# Interface changes in a nanobody against a site-specific integrase

The starting design was a nanobody (VHH) that placed all three binding loops, CDR1 to CDR3, against a largely helical surface of a site-specific integrase from Alphaproteobacteria.

Target sequence, possibly a single domain: MTEEKTTPLRERMIEDMRIRGIGDKAQKGHIRAIKDFAAFLGRSPDTATPEELRAYQLHMTNAGVTPSSFNARIIALRFFFGS

Starting design: QVQLQESGGGLVQAGGSLRLSCAASGNTAAIQTMGWYRQAPGKERELVASISVVGTINYADSVKGRFTISRDNAKNTVYLQMNSLKPEDTAVYYCAAAVLGGSYYDYPGGGGYNYWGQGTQVTVSS

A model of the two together, with the target as the first chain:
């Protein structure tokens, strides 16, 4: 496996997590959550509309995501958008 | 758990057309994006086209204007219409899906897709 090339947006998110003292495991979880949301959109996550964020929550529910996974993913999205 | 089945590959002369199909089964409600990747001998797997559940479509520059991706939601099937084929389009074409909650498996150029079909050969003769 070759090392994944990071995007400027991903690099900024990693930098922000380091500034806040978030550990490596939690960083990976946040990055995976954002990657999943980006896959839902098919676009950069910073282009999301409020309606698309709402639709994603429904999508997660319909996909059978557990309440704990749902909450973890919401935390990651709030971190990304609150930066 | 998602299973992907490709069909429609084959041998075609340059300038010809083929249509690839990819039927998804299993937990299809968790699919976020589906796409087509291709891999020629000795090269890395590369994205050809993708379509997200919200309808966003992306193409590799090398296929823009020649290939069209589409989706039939009722059949959970994605199609790739390949027109004006060139010998350099010769490759194994893989259907891929980014599925929420699936195992993460990153390939160079894979874009976070975690389920893959077995591939279908497309050969374009000159």
């Amino acid at each position: 496996m070759t090392e994944e090339k990071t995007t400027p947006l991903r690099e900024r998110m990693i930098e922000d997590m380091r500034i806040r003292g978030i550990g490596d495991k939690a960083q990976k979880g946040h990055i995976r959550a954002i990657k999943d949301f980006a896959a839902f959109l098919g676009r950069s996550p910073d282009t999301a509309t409020p309606e698309e964020l709402r639709a994603y929550q429904l999508h997660m529910t319909n996909a059978g995501v557990t309440p704990s996974s749902f909450n973890a993913r919401i935390i990651a999205l709030r971190f990304f958008f609150g930066s | 758990q998602v299973q992907l089945q490709e069909s429609g590959g084959g041998l075609v002369q340059a300038g010809g057309s083929l249509r690839l199909s990819c039927a998804a089964s299993g937990n299809t409600a968790a699919i976020q994006t589906m796409g087509w990747y291709r891999q020629a001998p000795g090269k890395e797997r590369e994205l050809v086209a993708s379509i997200s559940v919200v309808g966003t479509i992306n193409y590799a520059d090398s296929v823009k204007g020649r290939f069209t991706i589409s989706r039939d939601n009722a059949k959970n099937t994605v199609y790739l219409q390949m027109n004006s084929l060139k010998p350099e389009d010769t490759a194994v074409y893989y259907c891929a899906a980014a599925v929420l909650g699936g195992s993460y498996y990153d390939y160079p150029g894979g874009g976070g897709y975690n389920y893959w079909g077995q591939g279908t050969q497309v050969t374009v003769s000159s």

All structures and outcomes here were computed, and experiments might show otherwise. Residues are numbered sequentially along each chain, without an antibody numbering scheme.

In CDR1, Q32 lay against target D36, A39, F40 and H59. In CDR2, V53 and V54 covered target F40, while S52, T56 and N58 hydrogen-bonded to the target backbone at L41 and G42. CDR3 set L100 against target D36, M60 and V65, Y104 against target R32, and D106 in a salt bridge with target K35. Each round changed the baseline, meaning the best design up to that point.

## Round 1: N27S+L100Y

The predicted effect of N27S+L100Y was to weaken binding greatly. N27 had only grazed target A63, whereas L100 had rested against target D36, M60 and V65. The variant could not be placed reliably. Tyrosine may have been too bulky for the leucine site, although the two changes were not separated.

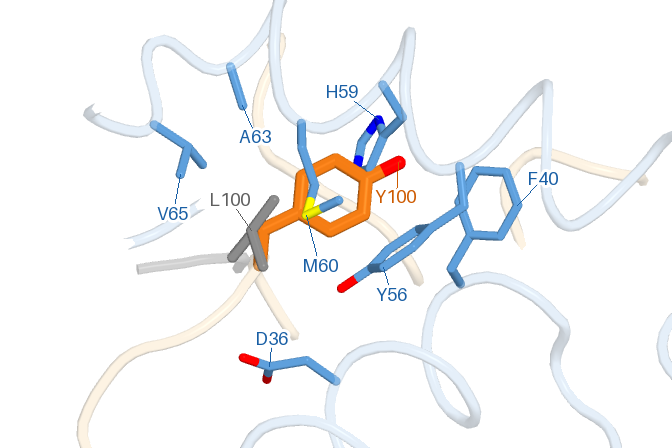
L100Y overlaid on the earlier pose near target D36, M60 and V65, with the old side chain gray, the new one orange and target residues blue. Only one of the repeated predictions is pictured each time, with dashes for its possible hydrogen bonds; the text follows the consensus of the predictions, so the two can differ.

## Round 2: G112L

Once the binder took on G112L, its modelled engagement was severely impaired. This CDR3 glycine had made no lasting target contact, and the variant had no dependable pose. Contacts did not explain the loss, though the loop may have needed glycine's flexibility.

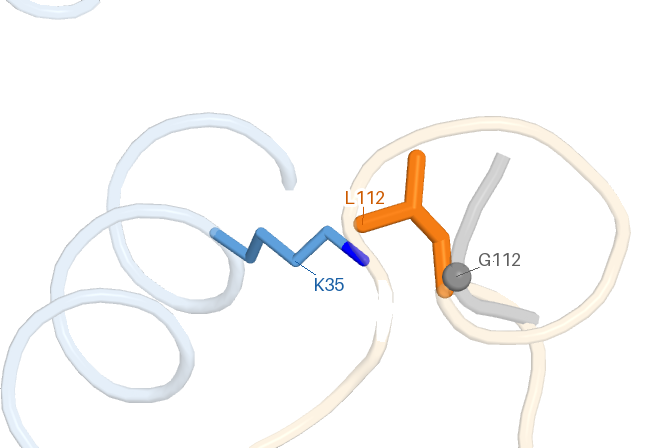
G112L overlaid on the earlier pose, with target K35.

## Round 3: T56P+D106L

T56P+D106L was predicted to make a far looser binder than the baseline. T56 had hydrogen-bonded to target R43 and the L41 backbone, and D106 had paired with target K35, despite lying near the target's like-charged E4. Proline lacks the hydroxyl and leucine the charge, so either could explain why no convincing complex emerged.

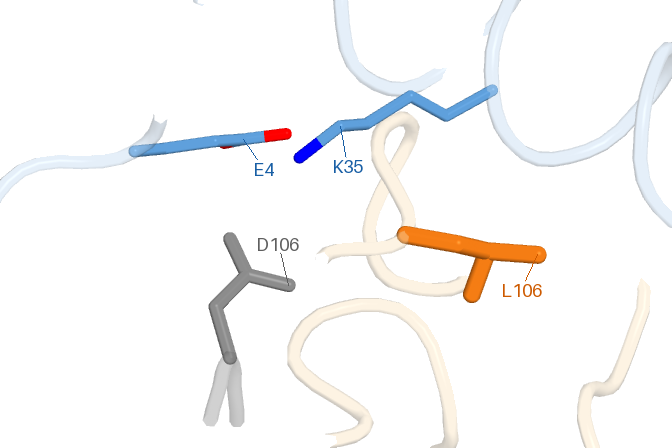
D106L overlaid on the earlier pose, with target E4 and K35.

## Round 4: A29D

With A29D in place, the binder fell far below the baseline in predicted binding. A29 in CDR1 had lightly brushed target H59, N62 and A63, and the variant's position was uncertain. A carboxylate may have been costly to accommodate at this edge of the interface.

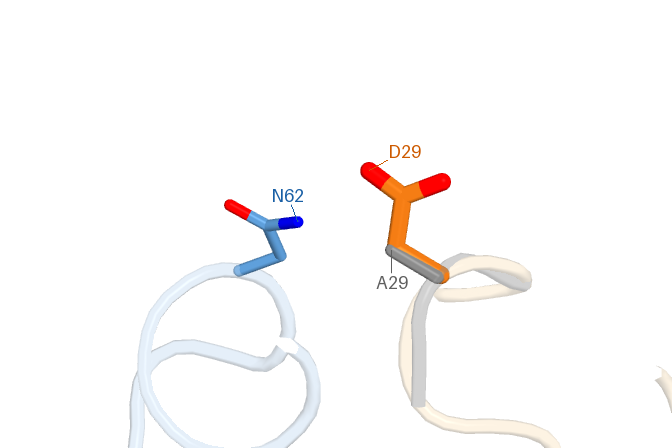
A29D overlaid on the earlier pose, with target N62.

## Round 5: P108W

In this binder, P108W sharply reduced computed binding. P108 had no persistent target contact to lose, yet the variant lacked a reliable pose. Exchanging a rigid proline for a large aromatic residue may have reshaped CDR3. The starting design remained the baseline.

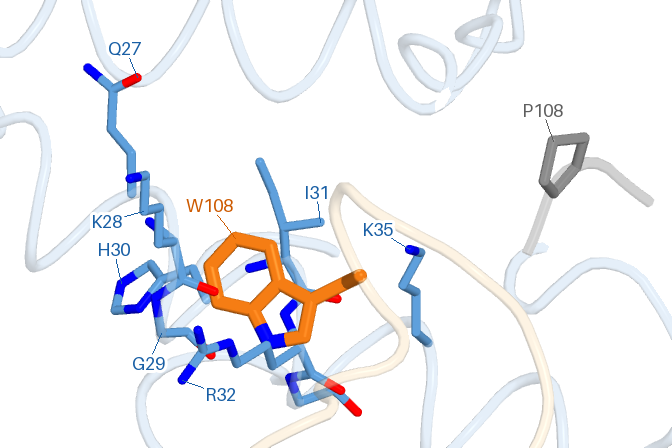
P108W overlaid on the earlier pose, with target Q27 to A33 and K35.

## Round 6: T33I+V53A

What T33I+V53A did to predicted binding was strengthen it. T33 had hydrogen-bonded to the backbone of target A39, and I33 packed against that residue instead. The smaller A53 retained valine's contact with target F40, while binder Q32 lost touch with target H59. Either nonpolar packing at 33 or reduced bulk at 53 could have helped. Both changes entered the baseline.

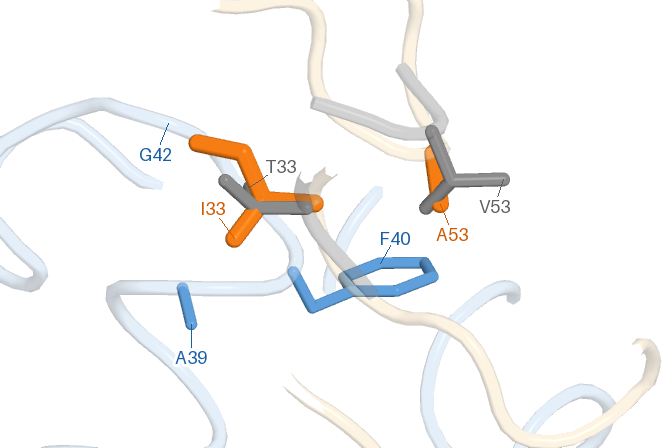
T33I+V53A beside target A39, F40 and G42.

## Round 7: I33N

When the binder took on I33N, its modelled engagement was enhanced. Asparagine kept the packing against target A39 and added a hydrogen bond to its backbone, and binder Q32 regained target H59. The amide apparently combined what threonine and isoleucine had offered separately. N33 was carried forward.

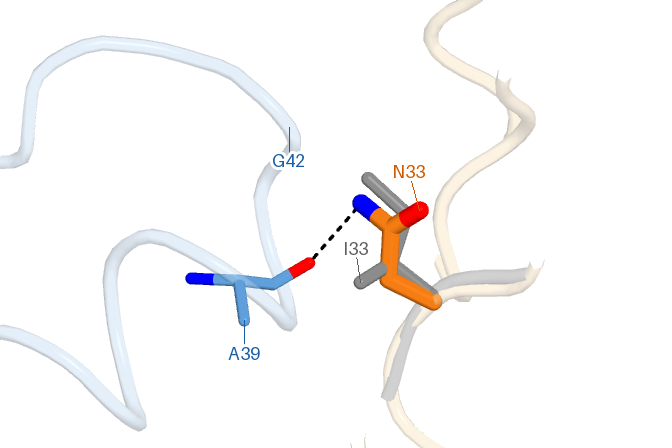
I33N beside target A39 and G42.

## Round 8: Q32L+V99A

Q32L+V99A made the nanobody a tighter predicted binder than the baseline. L32 still lay against target D36, A39 and F40, but gave up glutamine's hydrogen bond to the D36 backbone and its H59 contact. The backbone of binder I31 gained a hydrogen bond to target H59, while binder A30 and L100 lost target A63 and V65, respectively.

Leucine plausibly suited the nonpolar surface of target A39 and F40. Position 99 had no consistent target contact with either side chain, but an indirect contribution could not be excluded. Both changes were kept.

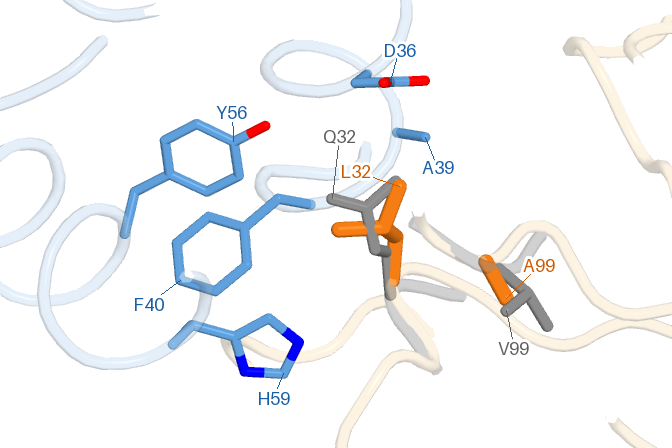
Q32L+V99A, with target D36, A39, F40 and H59.

## Round 9: S52H+G110E

The computed effect of S52H+G110E was much weaker binding. In the baseline, S52 hydrogen-bonded to the backbone of target F40 and L41, whereas G110 made no stable contact. The variant had no trustworthy pose and was dropped. Histidine may have crowded the serine site, though glutamate could also have disturbed CDR3.

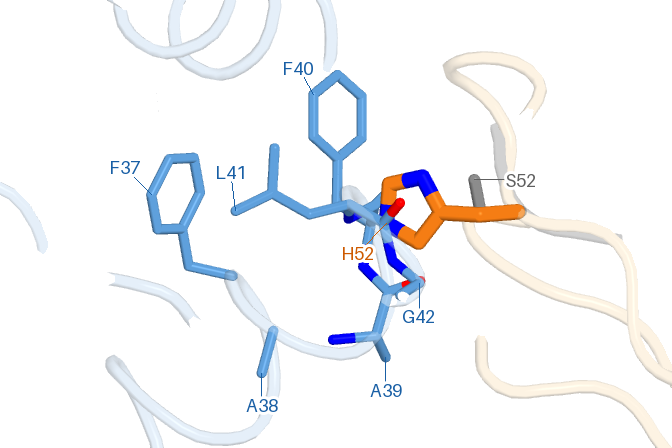
S52H overlaid on the earlier pose, with target F37 to G42.

## Round 10: S52P

On taking up S52P, the binder was predicted to engage less well. Proline packed against target L41 and G42 but could not supply serine's hydrogen bonds. Binder A53 lost its backbone bond to target F40 and binder V54 its packing on target L41, which binder T56 now bonded through its own backbone. Packing apparently could not replace the polar network, and S52 stayed.

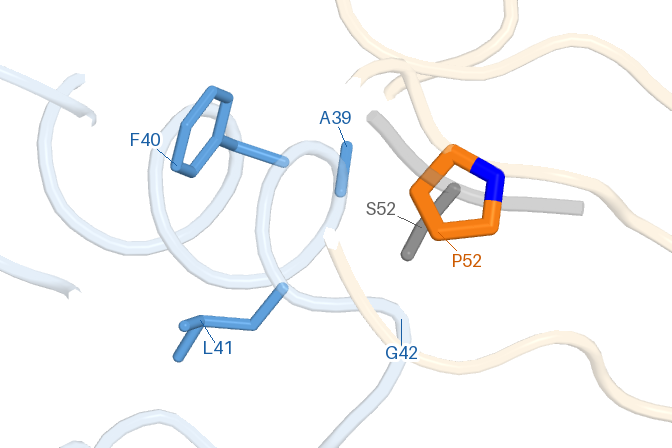
S52P beside target F40, L41 and G42.

## Round 11: L32Q+N33T

L32Q+N33T, a return to two starting residues, gave a looser predicted binder than the baseline. Q32 reached target H59 and hydrogen-bonded to target Y56, but T33 lacked asparagine's bond to the target A39 backbone. Backbone bonds from binder I31 to target H59 and binder V54 to target F40 also disappeared. These losses may have outweighed the added contacts, and the pair was not kept.

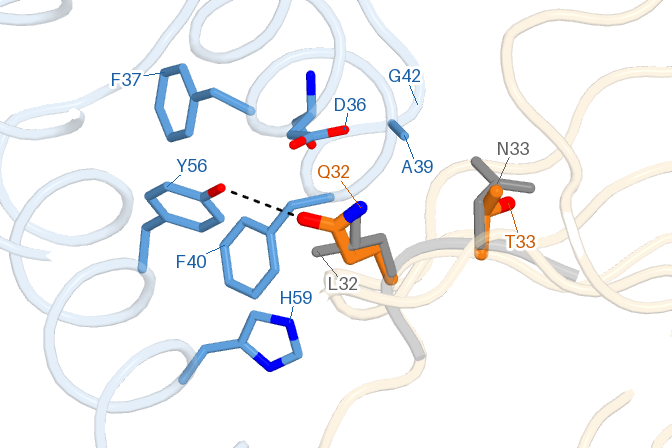
L32Q+N33T beside target A39, F40, Y56 and H59.

## Round 12: L100P

With L100P in place, the binder was predicted to underperform the baseline. Leucine had packed against target D36 and M60, whereas proline scarcely reached D36. The binder shifted, and its Y104 gained contact with target K35. Loss of hydrophobic contact with the methionine probably contributed, and L100 was retained.

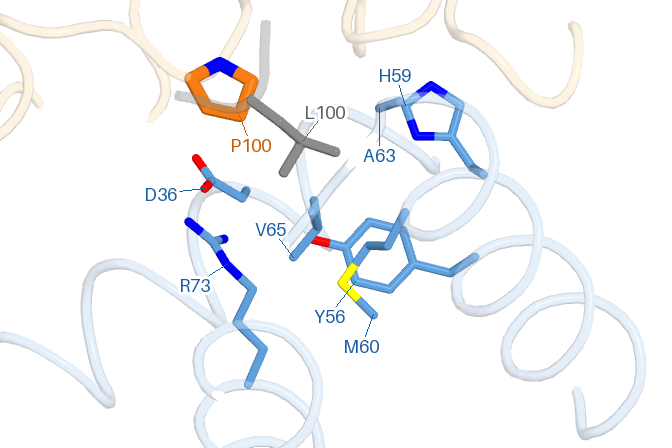
L100P, with target D36, M60 and V65.

## Round 13: L32E+S52V

In this binder, L32E+S52V greatly reduced modelled binding. Glutamate put a charge where leucine had met the target's acidic D36 and nonpolar A39 and F40. Valine removed the hydroxyl suited to the target backbone at F40 and L41. Either could have been responsible, but no credible pose was available to check, and both were discarded.

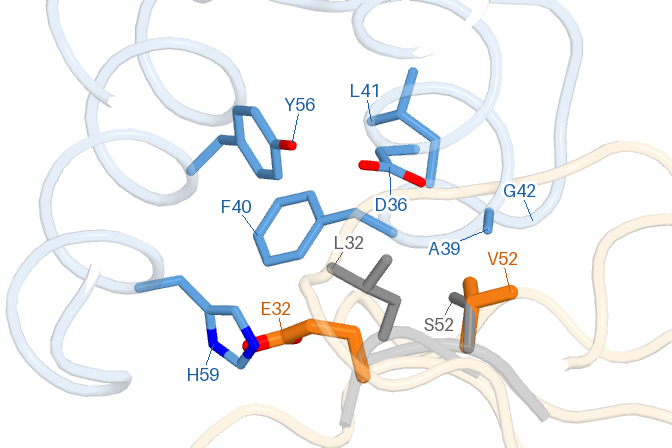
L32E+S52V overlaid on the earlier pose, with target D36, A39, F40 and L41.

## Round 14: N27H+P108Q

N27H+P108Q left predicted binding about as it was. H27 preserved the hydrogen bond that N27 now made to the backbone of target A63 and added packing there. Neither residue at 108 held a target contact. The pose moved and binder Y104 lost target R32, perhaps offsetting any gain. The baseline was unchanged.

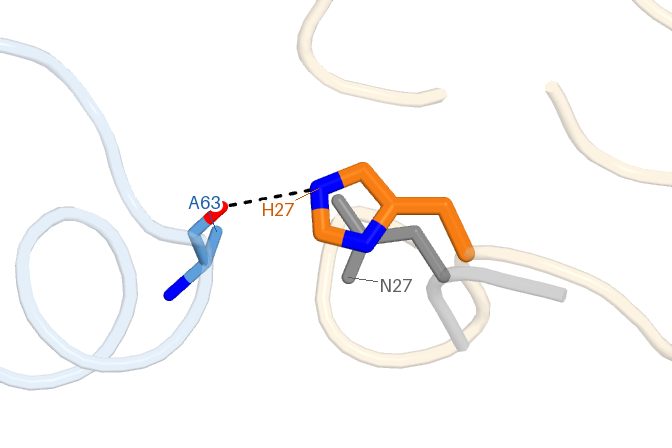
N27H beside target A63.

## Round 15: L100I+Y107R

When the binder took on L100I+Y107R, its computed engagement was roughly preserved. I100 kept target M60 and exchanged target D36 for V65, suggesting that a similarly sized aliphatic side chain could serve here. Position 107 had no sustained target contact before or after. Neither change was adopted.

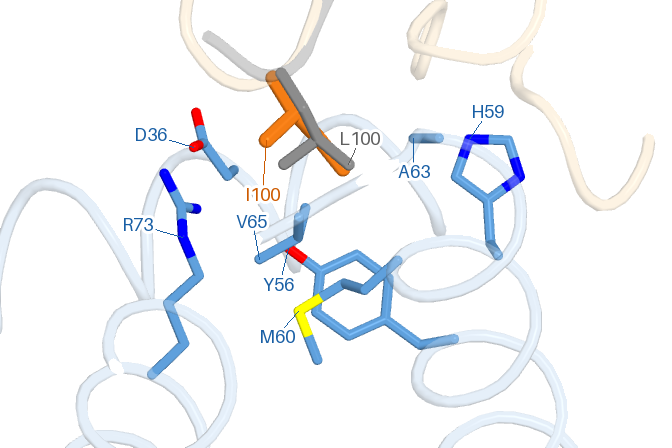
L100I, with target D36, M60 and V65.

## Round 16: V54M+G109Q

V54M+G109Q was predicted to make the binder neither appreciably tighter nor looser. M54 kept the backbone bond and packing with target F40 but lost target L41, and position 109 still made no regular contact. Binder A53 and T56 lost hydrogen bonds to target F40 and R43, respectively. Meanwhile, binder Y104 moved from target R32 to A72 and R73, and binder Y105 reached target K25. Gains in CDR3 may have balanced losses in CDR2, and the baseline stood.

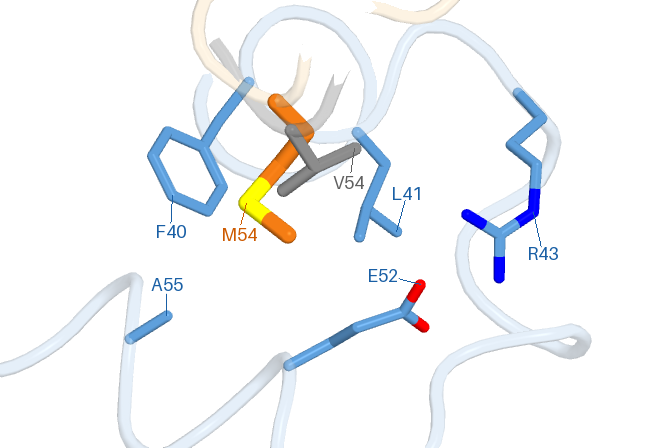
V54M, with target F40, L41 and R43.

## Round 17: S52I+L100F

With S52I+L100F in place, predicted binding fell far short of the baseline. Isoleucine could not reproduce serine's bonds to target F40 and L41, and phenylalanine brought a large ring to the site at target D36 and M60. The variant could not be positioned with confidence and was set aside, with neither change isolated as the cause.

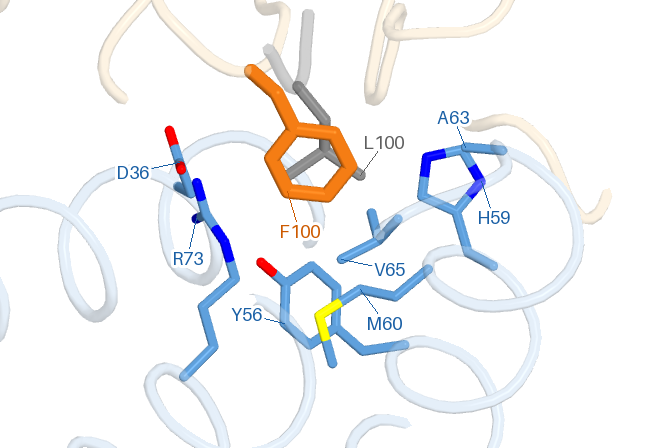
L100F, with target D36, M60 and V65.

## Round 18: S52T+N58H

In this binder, S52T+N58H cut computed binding steeply. T52 bonded to the backbone of target F40 but no longer to that of L41, while H58 kept asparagine's bond to target G42. Binder A53 and V54 lost their backbone bonds to target F40, and binder T56 its bond to target R43. Threonine's extra methyl group may have displaced CDR2, though the larger histidine could also have done so. Neither was kept.

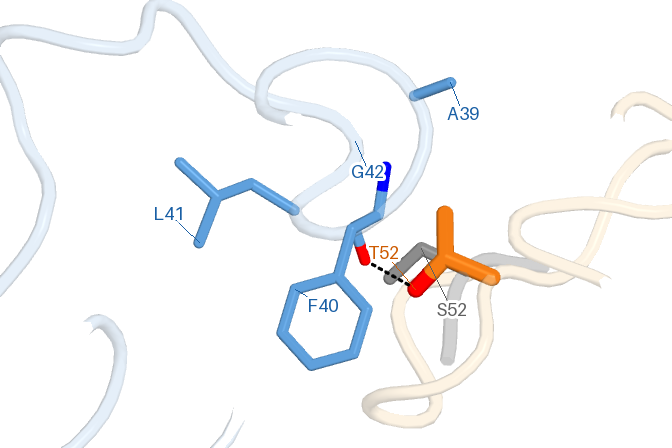
S52T beside target F40, L41 and G42.

## Round 19: A29L+L32M

The modelled effect of A29L+L32M was to weaken binding severely. The A29 backbone had hydrogen-bonded to target H59, whereas L29 only skimmed target N62. M32 held none of leucine's contacts with target D36, A39 and F40. The binder shifted and made new contacts, but its N33 and A53 lost their bonds to target A39 and F40, and its L100 left target M60. The longer side chains may have dislodged CDR1, and the pair was rejected.

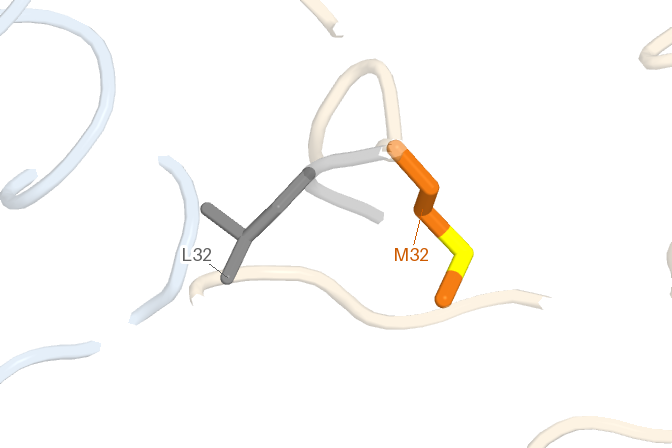
L32M, with the old binder overlaid on the new pose and no target residue near enough to draw.

## The final design and what the predictions favor

The best design was that of round 8, carrying Q32L+T33N+V53A+V99A. Its predicted binding was far better than the starting design's, and its interface was modelled with moderate confidence.

Final design: QVQLQESGGGLVQAGGSLRLSCAASGNTAAILNMGWYRQAPGKERELVASISAVGTINYADSVKGRFTISRDNAKNTVYLQMNSLKPEDTAVYYCAAAALGGSYYDYPGGGGYNYWGQGTQVTVSS

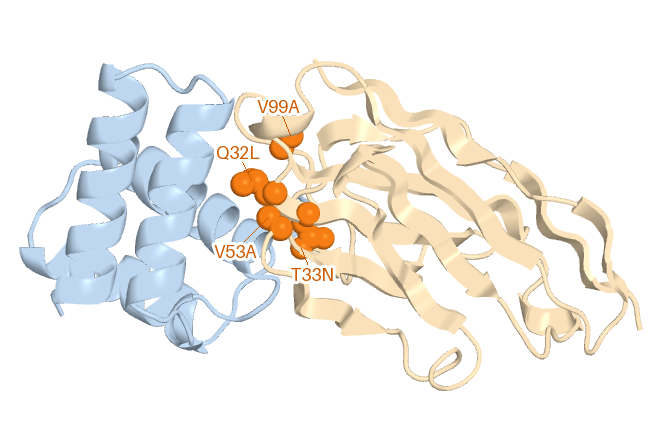
The final complex, with the target pale blue, the binder pale orange and side chains that differ from the start as orange spheres.

The predictions favor a binder that covers target A39 and F40 and hydrogen-bonds to the target backbone from A39 to G42. In CDR1, that means a compact nonpolar leucine at 32, an asparagine amide at 33 and a small residue at 29, whose backbone joins that of I31 in bonding to target H59. In CDR2, it means a small hydroxyl-bearing serine at 52, nonpolar residues at 53 and 54 against target F40, and polar T56 and N58 along the adjoining target loop. In CDR3, leucine or isoleucine at 100 suits target M60, and acidic D106 pairs with target K35.

The predictions argue most consistently against replacing binder S52, since every such variant fared worse, although only proline was tested alone. They also disfavor aspartate at binder position 29 and proline at 100 and, on evidence from paired changes, aromatic residues at 100 and glutamate or methionine at 32. Bulky hydrophobic replacements for binder P108 and G112 were disfavored too, so a lack of target contacts did not make a loop position safe to change.